A tryptophan sits in a loop beside two helices of the bleomycin resistance protein from Alphaproteobacteria, and together they form the site for a 93-residue minibinder. The structures and outcomes here are all computed, so a prediction, not an assay, decides each result.

The target sequence is MRFNALIPELGVTDLAKSLDFYVGLIGFSVAYDRPEEGFAFLELGEAQLMLDTIGMGRTIGEDEPILGGGINFQLEVADLASIVARLKAAGWPLVLGPEERRYRTSEGEKAQRQLWVRDPDGYLLRPFQPVD

The starting binder is SEAKRNAYFLSFLLRNRALEPEGKETIRERLRRYREGYENSDDEERAELRAIGRRGVRAAAERLEEEGIDFDYDDYIDDDGNIDVDKLLEYFR

Predicted starting complex, target first:
Amino acid sequence: MRFNALIPELGVTDLAKSLDFYVGLIGFSVAYDRPEEGFAFLELGEAQLMLDTIGMGRTIGEDEPILGGGINFQLEVADLASIVARLKAAGWPLVLGPEERRYRTSEGEKAQRQLWVRDPDGYLLRPFQPVD
Amino acid sequence: SEAKRNAYFLSFLLRNRALEPEGKETIRERLRRYREGYENSDDEERAELRAIGRRGVRAAAERLEEEGIDFDYDDYIDDDGNIDVDKLLEYFR
Repeated sequence: MRFNALIPELGVTDLAKSLDFYVGLIGFSVAYDRPEEGFAFLELGEAQLMLDTIGMGRTIGEDEPILGGGINFQLEVADLASIVARLKAAGWPLVLGPEERRYRTSEGEKAQRQLWVRDPDGYLLRPFQPVD
Repeated sequence: SEAKRNAYFLSFLLRNRALEPEGKETIRERLRRYREGYENSDDEERAELRAIGRRGVRAAAERLEEEGIDFDYDDYIDDDGNIDVDKLLEYFR
């Protein structure tokens, strides 16, 4: 198993709820976990993400929630349509999308399908699929 | 795996959508997929699926008890420690 150079670790309030979201709705896999420490290491394609239960592991004390203010996660996915279908079937609200966004790059105009969704703790996730 | 992803999705539905008619319909669909995935899995994956499934049924039991609805966790677990898909399908029909 190879670790990316940067791997976000999210403090979460309920690991089971977070796993249902990241694995069940978004499509991550649990690469390994330490349930007794409230910890899971997730993978989706080349993306890696860690979940750590607030107050069980190495997070700040239980009185101070740490909920990702000012950050968000763009996540390239292979099949956005399946994620949209699961989110709709789950009745999970979207912050934005699904939509196609066009933008300029040094190599010309590109497009992607995208959506914005919050996880159970309010972390903003932005799954996208390049349109080719 | 797709079987595990479905099991986590079923767990979400059992926790959050068990009281709604549309949620019950989706739960029934995912229970059938769970059974198919389980039957097609090896022993190691079956053990993981059982653990995920039990967590989902326990979450349903806790949620339904909060609403005053009888749903006893033990009634929906079979002798092998797997979720009892037939009994769950009957409950959510």

The binder meets the site mainly through its first helix, with further contacts from the following loop and the third helix. Each variant is made from, and compared with, the current lead, which begins as the starting binder.

Is the variant with R5Q and E44D predicted to gain or lose affinity for the target? It is likely to gain, and it becomes the current lead. In the first helix, R5 lies against target G27 and near the positive R86, whereas neutral Q5 rests on target G24. Binder position 44, in the third helix, makes no steady contact either way, and binder R55 loses its hydrogen bond to the backbone of target A16. Relief of charge repulsion may explain the gain, but neither swap is tested alone.

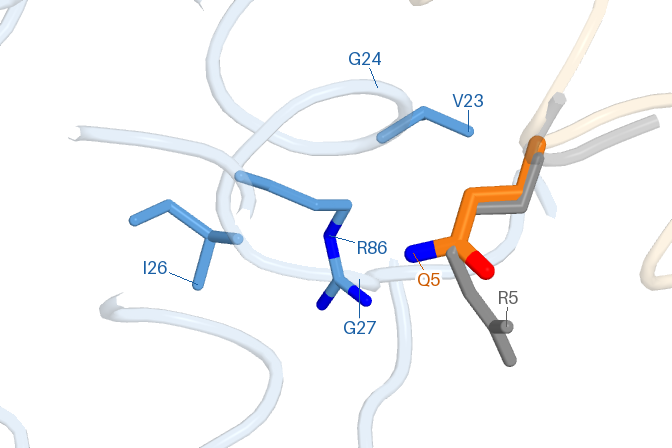
R5Q, with the old side chain in gray, the new one in orange, and target residues including G24, G27 and R86 in blue. Only one of the repeated predictions is pictured each time, with dashes for its possible hydrogen bonds; the description keeps to bonds found in a majority of the models.

Does R55A leave predicted binding increased, decreased or unchanged? Greatly decreased. In the current lead, R55 reaches from the third helix to target A16, and with alanine the binder cannot be placed reliably. A methyl group may be too short to supply that support.

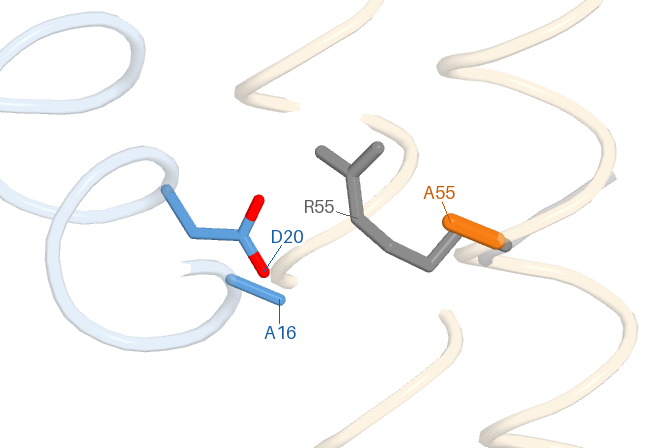
R55A beside target A16 and D20.

What is the predicted binding outcome of Y8V? A large reduction. On the first helix, Y8 covers target L19, D20 and V23. The valine variant has no dependable pose, perhaps because a small, branched side chain cannot span the surface that the ring covers.

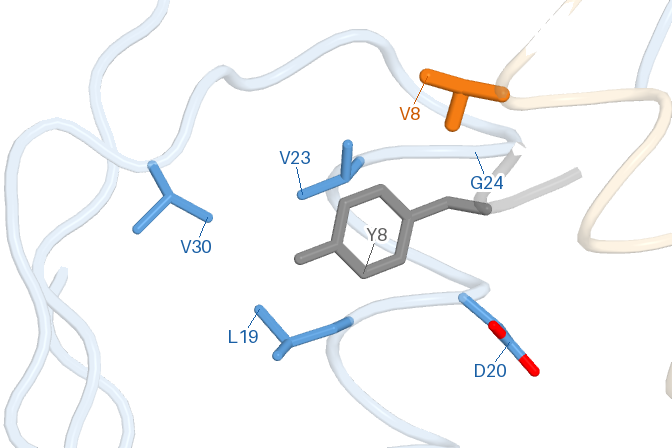
Y8V near target L19, D20 and V23.

Is the R17E variant expected to gain or lose affinity? It is likely to lose a great deal. From the binder's loop, R17 hydrogen-bonds to the backbone of target A89 and A90 and leans on A90. Glutamate's side chain cannot donate hydrogen bonds to backbone carbonyls, which may be why this variant's placement is uncertain.

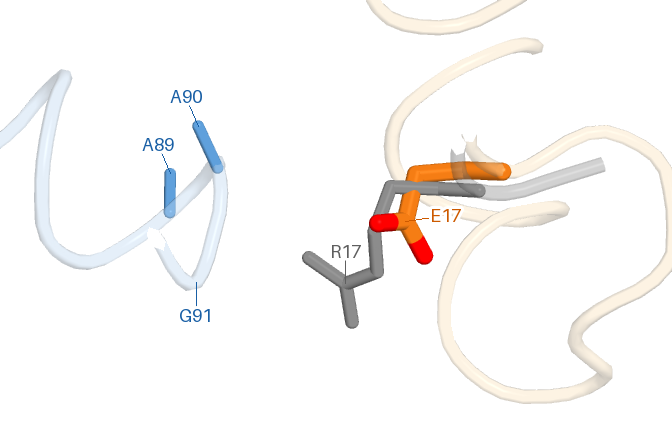
R17E beside target A89, A90 and G91.

Is the expected effect of R17F to increase binding, decrease it or leave it unchanged? To decrease it sharply. No clear binding arrangement emerges. Phenylalanine could in principle lie against target A90, but it has no polar group to replace arginine's hydrogen bonds.

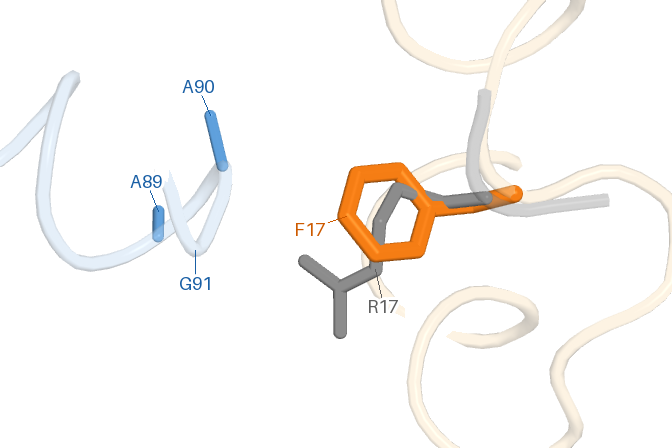
R17F with target A89, A90 and G91.

What does F9W do to modelled binding? It brings a large reduction. The binder's F9, on the first helix, sits among target G24, L25, R86 and A90, touching both helices of the site. Tryptophan may be too bulky there, though the variant's pose is too uncertain to show a clash.

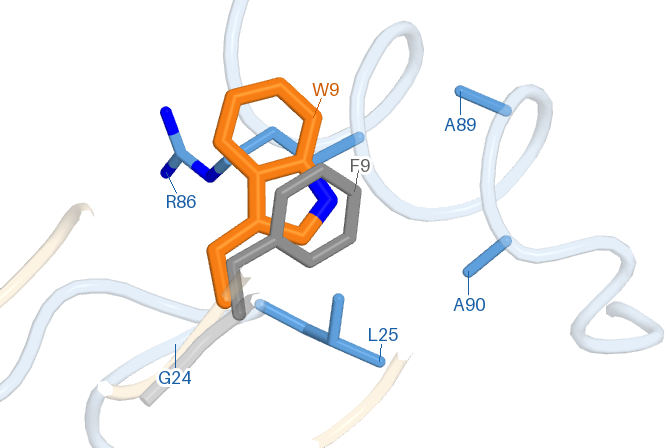
F9W among target G24, L25, R86 and A90.

Would F9I be expected to gain or lose affinity? To lose it, though less severely than F9W. Again the binder has no trustworthy placement. Isoleucine is hydrophobic too, so the surface between target L25 and R86 seems to favor the particular size and flat shape of phenylalanine.

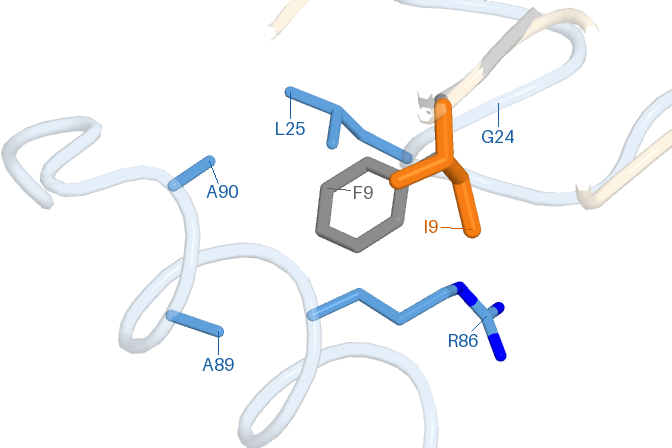
F9I among target G24, L25, R86 and A90.

With L13V, is predicted binding increased, decreased or unchanged? Essentially unchanged, and the swap is not kept. On the first helix, L13 only grazes target A89 and A90. Valine makes no steady contact, while binder F9 picks up target A89, so there appears to be little at stake here in this lead.

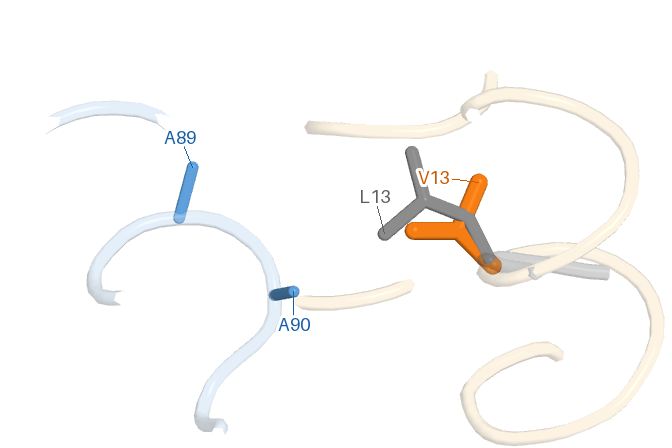
L13V next to target A89 and A90.

What is the computed binding outcome of R17Y? A large reduction, with no reliable pose. Tyrosine's hydroxyl can donate a hydrogen bond, but its rigid ring probably cannot approach the backbone of target A89 and A90 as flexible, positively charged arginine does.

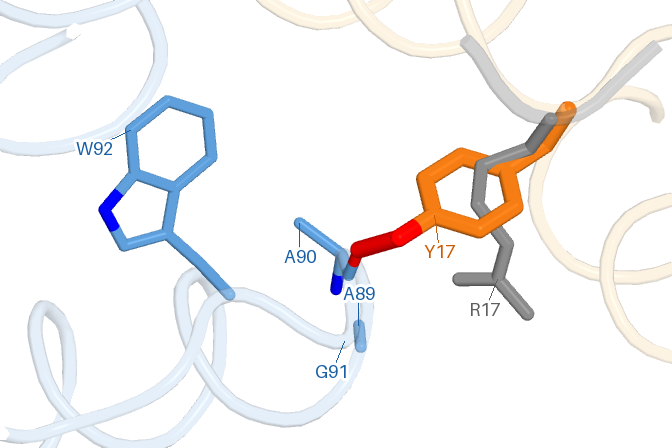
R17Y near target A89, A90, G91 and W92.

Is the F12W variant predicted to gain or lose affinity? It is likely to lose heavily. On the first helix, F12 nestles against target D20, L25, A90 and W92, and also makes a backbone hydrogen bond to D20. With tryptophan the binder's position becomes doubtful, suggesting that this hollow cannot take a larger ring system.

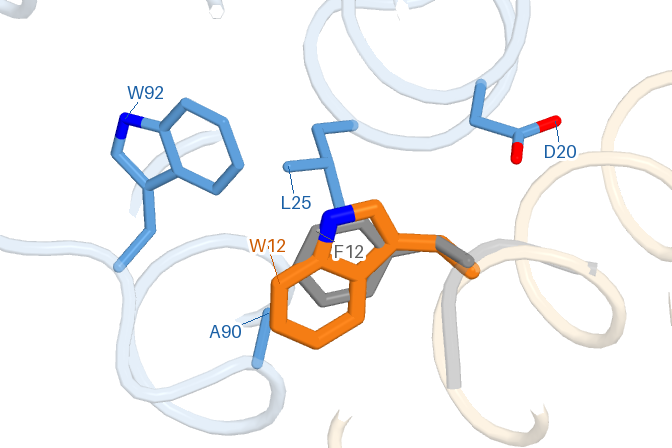
F12W among target D20, L25, A90 and W92.

Does Q5Y increase modelled binding, decrease it or leave it unchanged? It decreases it greatly. The binder's Q5 lies against target G24, and the tyrosine variant finds no convincing fit. Glycine has no side chain, so a ring here might crowd the target's backbone.

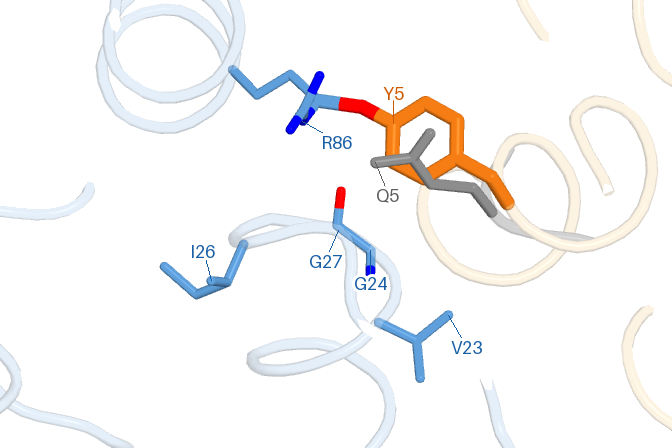
Q5Y near target V23, G24, G27 and R86.

What binding outcome is expected of Q5F? A large reduction. Glutamine's contact with target G24 again gives way to an uncertain pose. Since phenylalanine fares like tyrosine, the ring is a likelier cause than the hydroxyl.

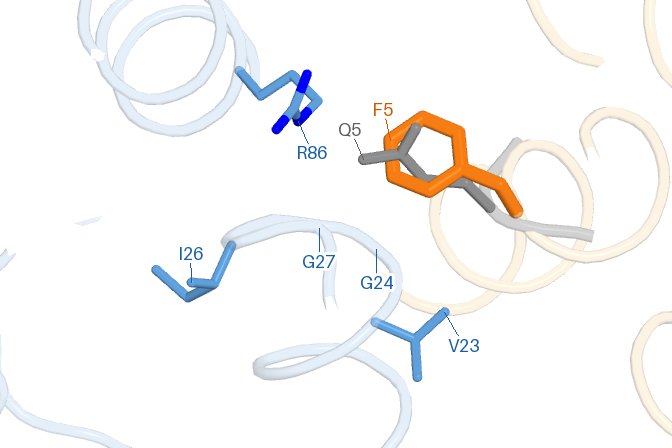
Q5F near target V23, G24, G27 and R86.

Is the F12M variant predicted to gain or lose affinity? It is expected to gain substantially, and it becomes the current lead. M12 keeps the contacts with target D20, L25 and W92 and adds F21, while giving up A90 and the backbone hydrogen bond to D20. Binder L13 now settles against target A90. Slender, flexible methionine can probably follow the shape of this hydrophobic hollow better than either rigid aromatic side chain.

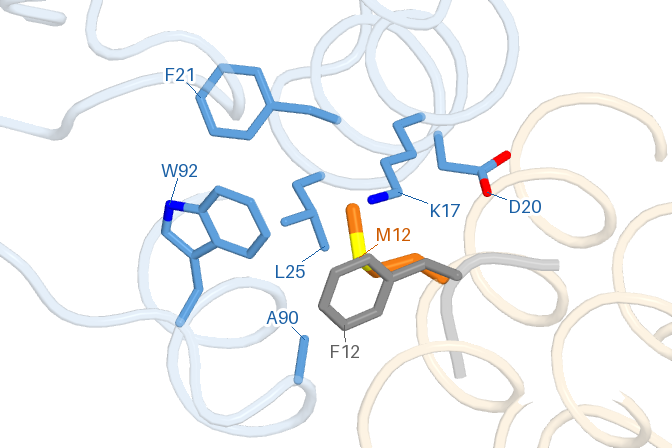
F12M among target D20, F21, L25, A90 and W92.

After Y8T, is predicted binding increased, decreased or unchanged? Greatly decreased. In the current lead, Y8 lies across target L19 and V23, and with threonine no firm arrangement is found. Like valine, threonine is short, branched near the backbone and poorly suited to helices, so it may fall short for the same reasons.

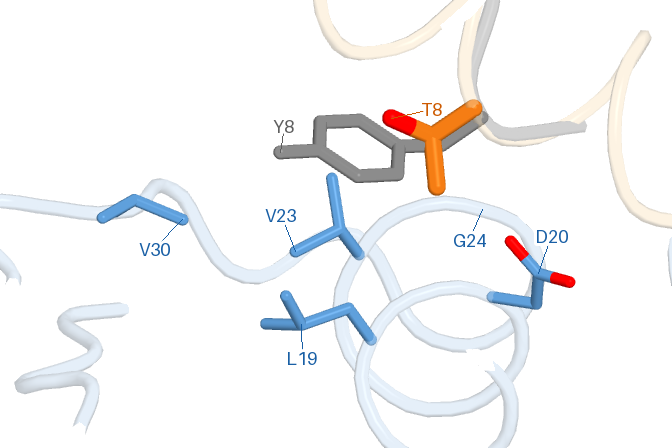
Y8T near target L19, D20 and V23.

What is the predicted binding outcome of F9A together with R15L? A large reduction, with the binder's placement unresolved. F9 touches target G24, L25 and R86, while R15, also on the first helix, rests on target K17 and forms a salt bridge with D20. The swaps remove both a ring and a charge, and this variant alone cannot separate their effects.

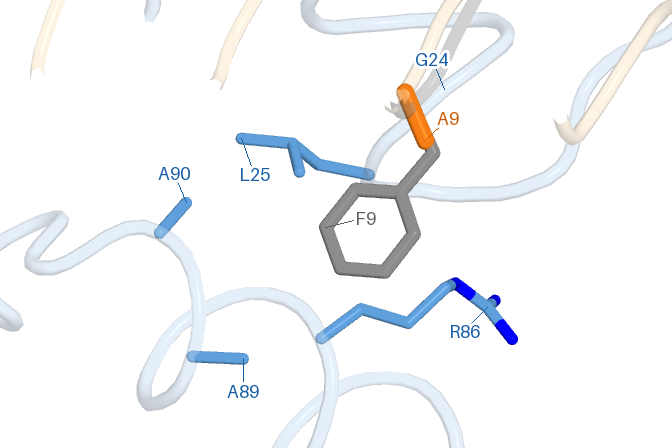
F9A among target G24, L25 and R86.

Is the Q5D variant expected to gain or lose affinity? It is likely to lose. In this lead, Q5 only brushes target V23, G24, G27 and R86, and aspartate brushes V23 alone. Such faint contacts do not explain the loss, but a negative charge evidently brings no net reward despite nearby target R86.

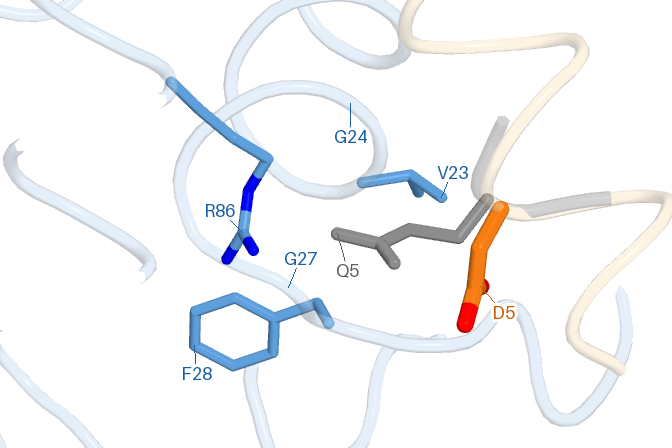
Q5D near target V23, G24, G27 and R86.

When Y8V is made in the lead carrying M12, is expected binding increased, decreased or unchanged? Greatly decreased, as before. Removing the ring from target L19 and V23 again leaves the pose in doubt, so the gain at binder position 12 does not appear to make tyrosine dispensable.

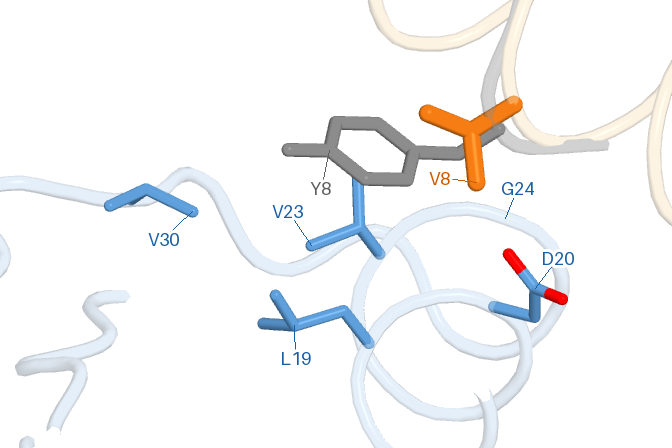
Y8V with target L19, D20 and V23.

What does R15L alone do to predicted binding? It brings a reduction. Leucine forfeits the salt bridge with target D20 and scarcely reaches K17, and binder S11 also loses its hydrogen bond to D20. Arginine may therefore steady a small polar network. The loss is milder than when F9A accompanies it, suggesting that F9A does harm of its own.

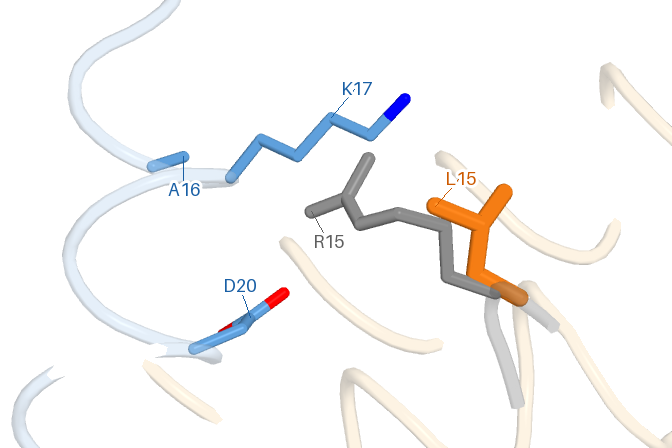
R15L beside target A16, K17 and D20.

Is the T26I variant predicted to gain or lose affinity? It is likely to gain, and it becomes the current lead. Position 26, in the binder's second helix, makes only glancing contact with target A89 before and after, so the contacts do not explain the gain. Isoleucine might stabilize the binder's own helix or core.

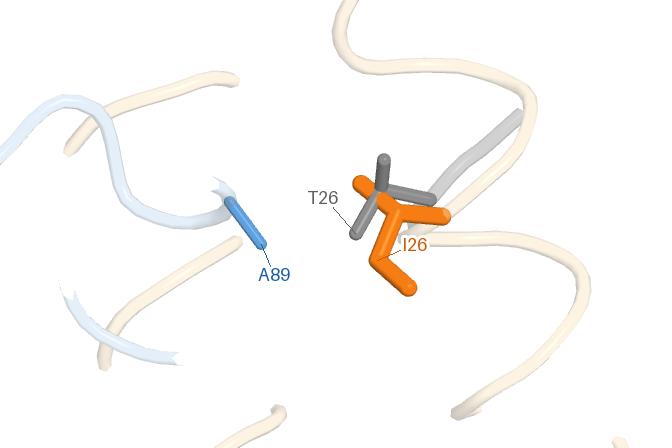
T26I next to target A89.

The best design overall carries R5Q, F12M, T26I and E44D. It is predicted to bind far better than the starting binder, and its interface is modelled with confidence.

Its sequence is SEAKQNAYFLSMLLRNRALEPEGKEIIRERLRRYREGYENSDDDERAELRAIGRRGVRAAAERLEEEGIDFDYDDYIDDDGNIDVDKLLEYFR

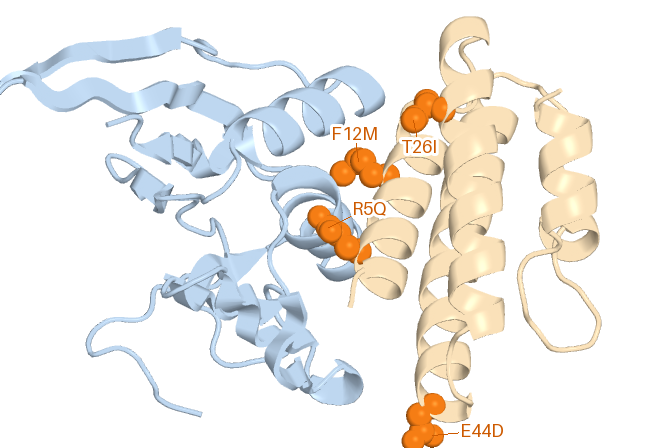
The whole final complex, with the target in pale blue, the binder in pale orange and the side chains that differ from the start as orange spheres.

Against this target, the predictions favor a binder helix with closely fitted hydrophobic side chains. They prefer tyrosine at position 8 over target L19, D20 and V23, phenylalanine at 9 against target G24, L25 and R86, and flexible methionine at 12 reaching target F21, L25 and W92, with binder L13 resting on target A90. Around this core they favor polar partners: binder S11 and R15 for target D20, and the loop's R17 for the backbone of target A89. Glutamine at binder position 5 and isoleucine at 26 are preferred despite little contact. Binder R55 also seems worth keeping, since its replacement is costly in an earlier lead, although it makes no steady contact in the final complex.

The predictions disfavor short, branched side chains at binder position 8, tryptophan at 9 or 12, smaller aliphatic residues at 9, and a ring or aspartate at 5. They also argue against trading arginine for leucine at 15, or for an acidic or aromatic residue at 17.